# Substitutions in a helical minibinder against a phosphatase-like domain

The starting design was a 72-residue minibinder that laid two helices against its target, the beta-lactamase hydrolase-like protein phosphatase-like domain-containing protein from Alphaproteobacteria.

Target sequence: MADIRKVTESFAVAPQIDVDDFASIQEDGFKFIINNRPDEETFGQMPGATANAKATEFGMGYKAVPISGPGDFMKSMKALNDAIAESEGPVLAYCRSGTRSISLWSLAQVKIGAETPESAIEKAKMAGYDLSHLEPTLNQLAGSK

Starting binder: MTLAQQIEATKLRIKGYKIYIHILYENIAGVKGNSKEARGNKAAYKRKLAKNIKEKKEYQALLARLQALAAQ

Backbone model:
């Protein structure tokens, strides 16, 4: 079973999922999966193409939005926000630990004003992630929206 | 792009490095065991870490130069 960390009613993150998790993810009501993990990061990692096929099998949307480098956070905010806005139900994002996924979520949501820096950090904390090191960046994005 | 715009873009780039470096440290700490695969995974993360630390330092130096120009 996936280790799903609820962030809001519409968004959750998880560490790396596997093929056996998709039935329970669907049963939990998720409608869209975002894969933030680049392929072949570690030996034996489930490929994104496999995740796509499994999501489709269970009637969920899928999009690969890999975070492979420092510039990818800013490039990827729109894709995350679009998936949340367009999904017909909750979105699950995963990477190796969930940290890239929830970091991207906080940046993306603060940039559009859907969260404040404070609310994003608090919701991440309740999901089990300490994003306090992002506060200066979140403040900068909130000021530039 | 104005000097002020360059400074803000460079600051944001440096913050992207800080986020990604934090993730690389987490990934290194998360590699379990001492198999050939585990050592290879850890080595790959350590190479990325060294590269990103070096690049961050280059952007920090650029920021310092831009700020010095703005103070003139």
């Amino acid at each position: 079973m996936a280790d799903i960390r609820k962030v809001t009613e519409s968004f959750a993150v998880a560490p790396q999922i596997d093929v056996d998790d998709f039935a329970s993810i669907q049963e939990d009501g998720f409608k869209f999966i975002i894969n933030n993990r680049p392929d072949e990061e570690t030996f034996g990692q489930m490929p994104g193409a496999t995740a796509n096929a499994k999501a489709t099998e269970f009637g969920m949307g899928y999009k690969a939005v890999p975070i492979s480098g420092p510039g990818d956070f800013m490039k990827s905010m729109k894709a995350l926000n679009d998936a949340i806005a367009e999904s017909e139900g909750p979105v699950l994002a995963y990477c190796r630990s969930g940290t890239r996924s929830i970091s991207l979520w906080s940046l993306a949501q603060v940039k559009i004003g859907a969260e404040t820096p404070e609310s994003a950090i608090e919701k991440a904390k309740m999901a089990g992630y300490d994003l306090s090191h992002l506060e200066p960046t979140l403040n900068q994005l909130a000021g530039s929206k | 792009m104005t000097l002020a715009q360059q400074i803000e873009a460079t600051k944001l780039r440096i913050k992207g490095y800080k986020i990604y470096i934090h993730i690389l440290y987490e990934n290194i700490a998360g590699v379990k065991g001492n198999s050939k695969e585990a050592r290879g995974n850890k080595a790959a993360y350590k190479r990325k870490l060294a590269k990103n630390i070096k690049e961050k330092k280059e952007y920090q130096a650029l920021l310092a130069r831009l700020q010095a120009l703005a103070a003139q």

Binder helix 1 made most of the contacts. Its Y17, I19, Y20 and I23 covered a largely nonpolar patch around target P70, F73 and L134, while its E26 and N27 reached a polar site around target R96. Helix 2 met the target's E41–F43 loop. Every structure and outcome here reflects a computational view of the interface, and none comes from a lab measurement.

## Trial 1: E8D/Y17F/V31T

Binder E8 hydrogen-bonded to target Q140, Y17 rested on target P70, and V31 had no steady contact. Predicted affinity increased, making this the current lead. D8 lost the Q140 bond, F17 stayed on P70, and T31 hydrogen-bonded to target R96. Binder R13 and Y45 also gained contacts with target G71 and R96, respectively. The threonine hydroxyl may have helped, but its effect was not isolated.

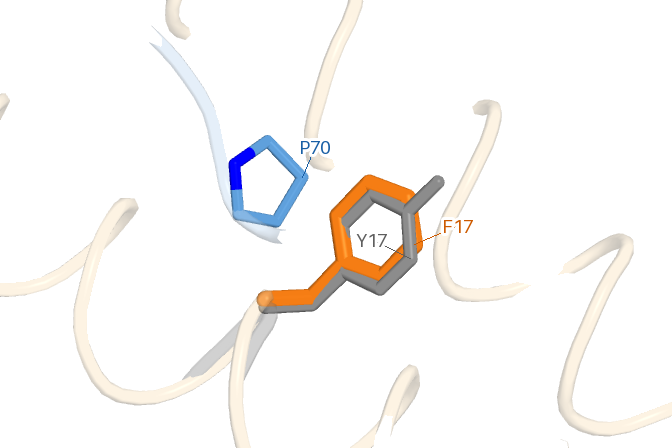
Y17F beside target P70, with the old side chain in gray, the new one in orange and the target in blue. The close-ups each come from a single predicted structure, whose polar contacts are dashed; the text goes by what most predictions agree on, which may be fewer bonds.

## Trial 2: I19V

Binder I19 sat against target F73 and L134. With valine, predicted affinity fell sharply. V19 still touched both, although binder N41 lost its bond to the target F43 backbone. Being one carbon smaller, valine probably filled this hydrophobic site less snugly.

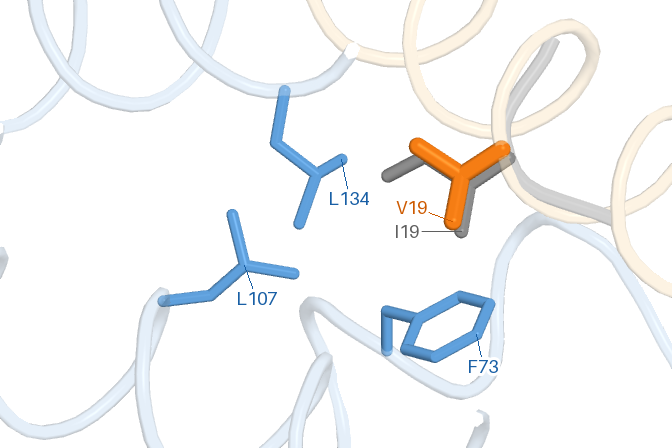
I19V with target F73, L107 and L134.

## Trial 3: Y45L

Binder Y45 hydrogen-bonded to target E41 and lay against E41, T42 and R96. The calculation strongly disfavored leucine. L45 made no lasting contact, and binder N41 let go of target T42 and F43. Tyrosine's reach and hydroxyl seemed to anchor helix 2 on this loop.

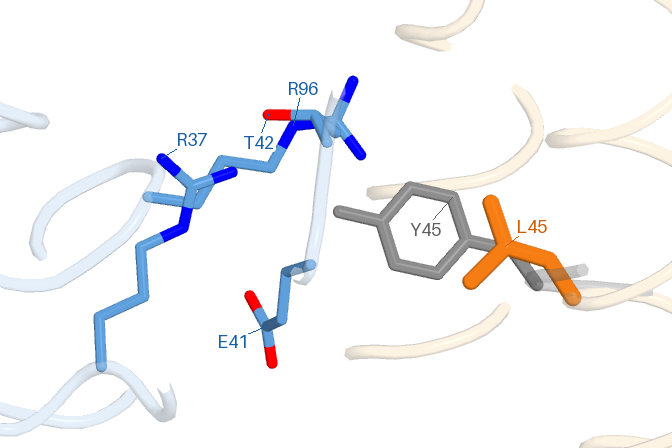
Y45L with target R37, E41, T42 and R96.

## Trial 4: R13N/I19F/Y20L

Binder R13 touched target G71, and I19 touched target F73 and L134. Binder Y20 covered target S68–P70 and F73, hydrogen-bonding to the S68 backbone. Predicted affinity was far lower, and the binder could not be placed reliably. Crowding at 19 or loss of the tyrosine could have been responsible, but there were no trustworthy contacts to check.

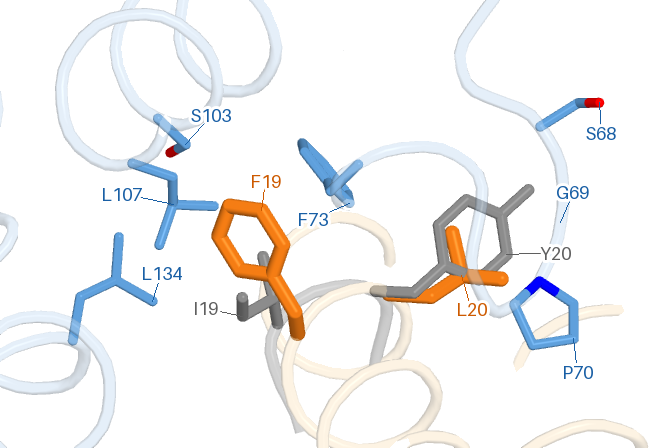
Y20L and I19F near target S68, P70, F73 and L134.

## Trial 5: N41D

Binder N41 leaned on target T42 and hydrogen-bonded to the target F43 backbone. Predicted affinity rose with aspartate, and the substitution was carried forward. D41 kept both contacts, while binder N27 lost a hydrogen bond and packing with target R96. A carboxylate may accept a backbone hydrogen bond more strongly than an amide, though the contacts alone did not explain the gain.

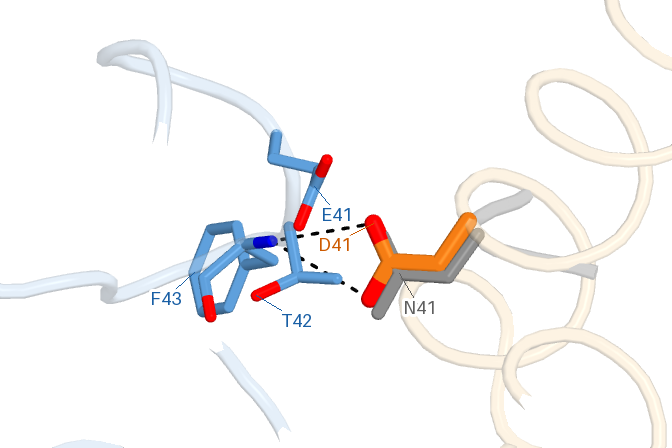
N41D beside target E41, T42 and F43.

## Trial 6: R13E/F17I/I19V

Binder R13 met target G71, F17 met target P70, and I19 met target F73 and L134. This combination was expected to reduce affinity. E13 had no steady partner, I17 and V19 kept theirs, and binder Y20 lost target F73. New contacts formed with target P136 and Q140. Valine was a likely contributor, given trial 2, although the decline here was smaller.

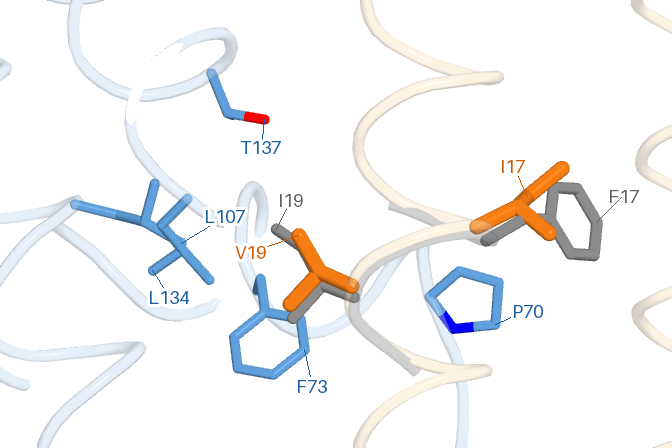
I19V and F17I with target P70, F73 and L134.

## Trial 7: D41R

Binder D41 held target T42 and the F43 backbone. Predicted affinity decreased greatly with arginine. R41 found no stable contact, and binder E26 lost target S97 and T99, although binder I19 gained target L107. A long, positive side chain presumably could not replace a compact hydrogen-bond acceptor.

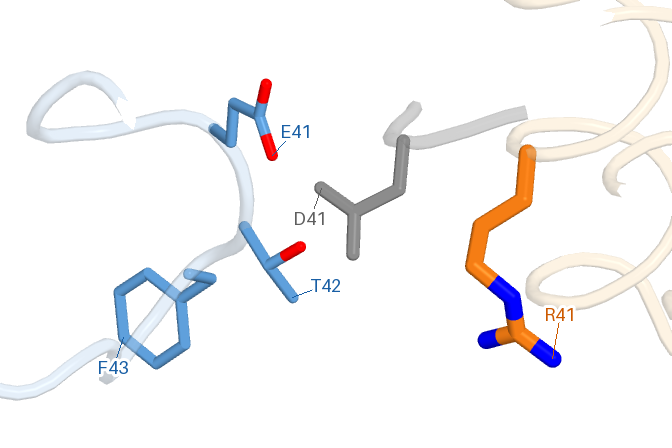
D41R beside target E41, T42 and F43.

## Trial 8: F17Y

Binder F17 rested on target P70. Restoring tyrosine left predicted affinity about the same, so the current lead kept phenylalanine. Y17 also rested on P70, while binder R13 lost target G71. The hydroxyl appeared to matter little, suggesting that Y17F had not driven the gain in trial 1.

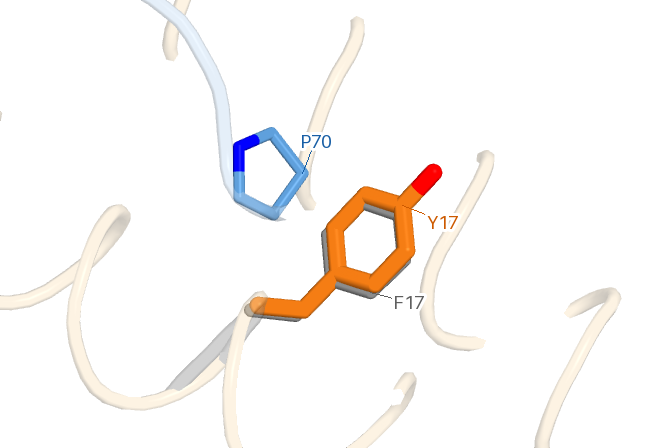
F17Y next to target P70.

## Trial 9: Y20H/Y45D/N52G

Binder Y20 spanned target S68–P70 and F73, Y45 hydrogen-bonded to target E41 and R96, and N52 only grazed target P70. The set was heavily disfavored by the calculation, which gave no dependable binding arrangement. Removing a well-connected tyrosine from each helix was a plausible cause, but the individual effects could not be separated.

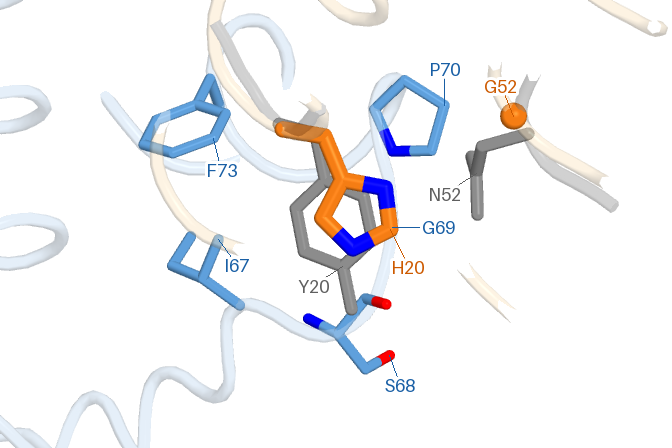
Y20H and N52G near target I67–P70 and F73.

## Trial 10: L12Y

In the current lead, binder L12 touched target M74. Predicted affinity was lower with tyrosine, even though Y12 reached target Q140 and L141 as well as M74. The contacts did not account for this. Perhaps the larger, more polar side chain fitted poorly between these target helices.

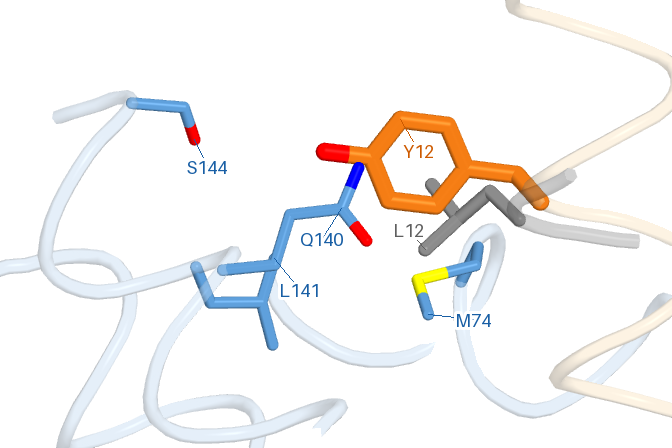
L12Y with target M74, Q140 and L141.

## Trial 11: L12F/F17A/D41L

Binder L12 contacted target M74, F17 contacted target P70, and D41 held target T42 and F43. Predicted affinity fell steeply. F12 added target L141 and A17 stayed on P70, but L41 kept only T42. Among other shifts, binder E26 lost target S97 and binder N27 lost its bond to target R96. Leucine's side chain cannot hydrogen-bond, which probably contributed, although the other substitutions may also have hurt.

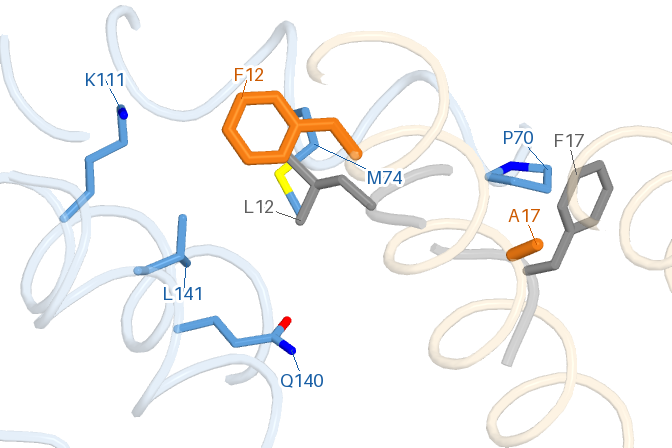
L12F and F17A with target P70, M74 and L141.

## Trial 12: E26Q

Binder E26 hydrogen-bonded to target S97 and T99. The neutral amide was expected to reduce affinity. Q26 retained only the T99 bond, and binder I23 gained contact with T99. Glutamine may have matched this pair of hydroxyl-bearing residues less well than a carboxylate did.

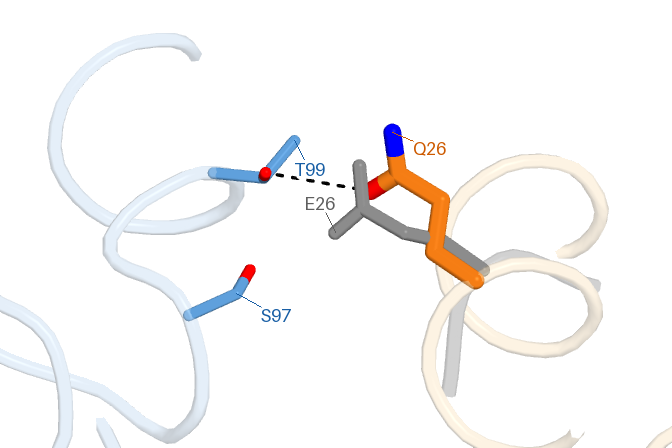
E26Q beside target S97 and T99.

## Trial 13: N27D

Binder N27 made a backbone hydrogen bond with target R96. Predicted affinity was essentially unchanged by aspartate, which was not kept. D27 preserved that bond and added salt bridges to target R96 and R100, while binder Y45 lost packing against target E41. The cost of stripping water from the charges may have offset their attraction.

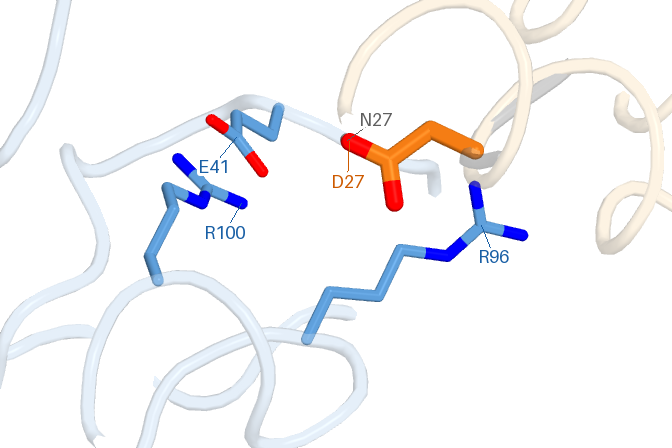
N27D with target E41, R96 and R100.

## Trial 14: G16L

Binder G16 made only glancing contact with target P70. Leucine was favored by the calculation and joined the current lead. L16 nestled against target P70, F73 and M74. Binder D8, L12 and K15 gained target Q140, L141 and P136, respectively, while binder R13 loosened from target G71. Leucine likely filled a hydrophobic gap, and it also suits a helix better than glycine.

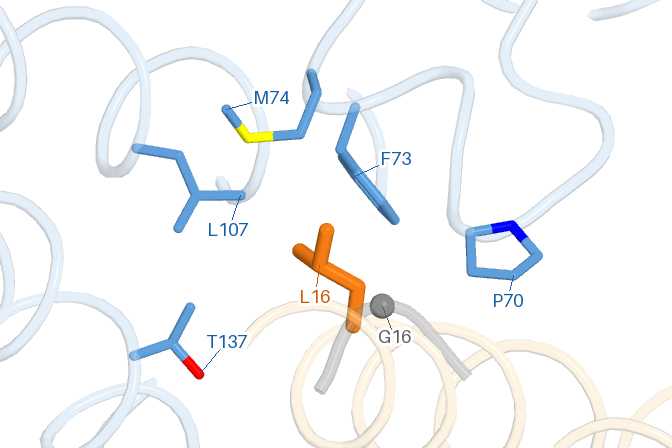
G16L with target P70, F73 and M74.

## Trial 15: R13F/H22K/E26G

Binder R13 brushed target G71, H22 lay on target H133, and E26 bonded to target S97 and T99. Predicted affinity held roughly steady, and the current lead stood. F13 settled on G71, K22 stayed on H133, and G26 had no consistent contact. Either the other substitutions compensated, or removing this side chain cost less than replacing it with glutamine.

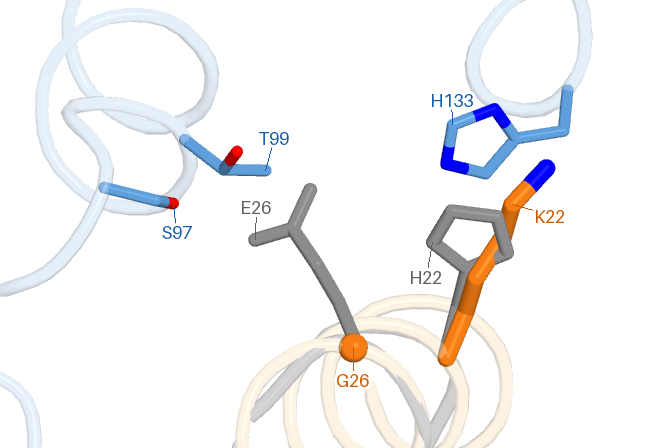
E26G and H22K with target S97, T99 and H133.

## Trial 16: R13Y/D41N/K48A

Binder R13 and K48 skimmed target G71 and E41, respectively, and binder D41 held target T42 and F43. The calculation showed no clear preference, so nothing was carried forward. Y13 rested on G71, N41 kept both contacts, and A48 had no steady partner. Given trial 5, the other substitutions may have masked a cost of returning to asparagine.

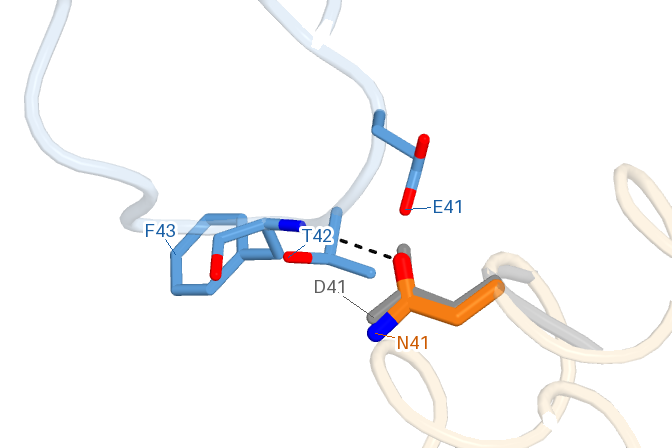
D41N beside target E41, T42 and F43.

## Trial 17: E37R

Binder E37 lay against target F43. Reversing its charge made little difference to predicted affinity, and glutamate stayed. The arginine also lay against F43, suggesting that the contact relied on the side chain's carbon stem more than its charge.

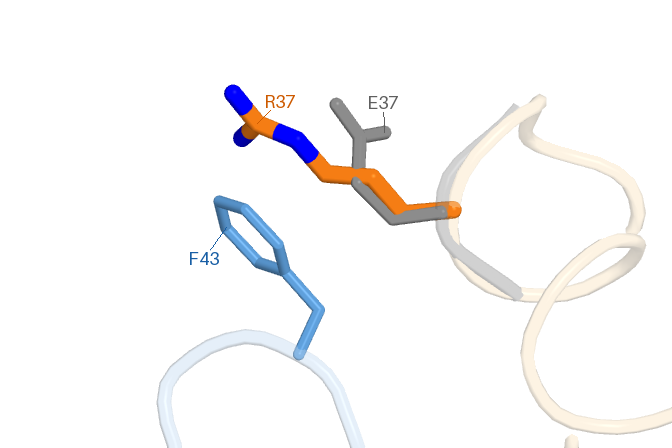
E37R next to target F43.

## The final design

The best design came from trial 14 and carried E8D/G16L/Y17F/V31T/N41D. Its predicted affinity was far higher than the starting design's, and its interface was modelled with confidence.

Final binder: MTLAQQIDATKLRIKLFKIYIHILYENIAGTKGNSKEARGDKAAYKRKLAKNIKEKKEYQALLARLQALAAQ

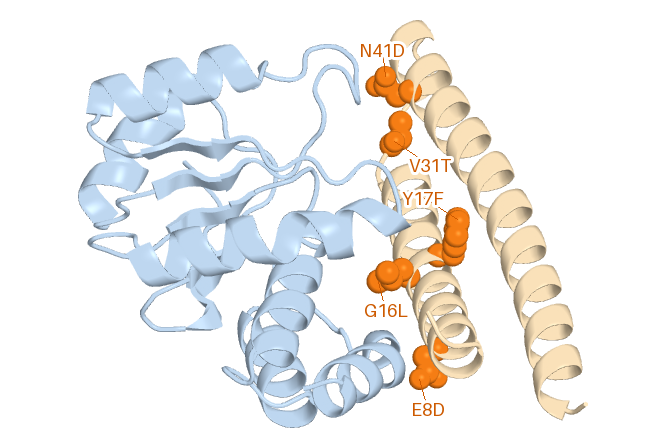
The final complex, with the target in pale blue, the binder in pale orange and side chains that differ from the start as orange spheres.

## What this target wants from a binder

On binder helix 1, the predictions favored well-fitted aliphatic side chains against target P70, F73, M74 and L134: leucine at 12 and 16, and isoleucine at 19. Binder I23 and Y20 completed this patch, although the former was never varied and the latter was replaced only in combinations, both strongly disfavored.

On helix 2, they favored a short hydrogen-bond acceptor at 41, preferably aspartate, for the target F43 backbone, and tyrosine at 45 to bridge target E41 and R96. At the polar site, binder T31 offered a bond to target R96, and glutamate was preferred to glutamine at binder position 26, though it was dispensable in one combination.

The calculation tolerated phenylalanine or tyrosine at binder position 17 and either charge at 37, and extra salt bridges from 27 brought no predicted gain. It argued against leaving glycine at 16, shortening 19, placing tyrosine at 12, putting arginine at 41, or trading the tyrosine at 45 for leucine.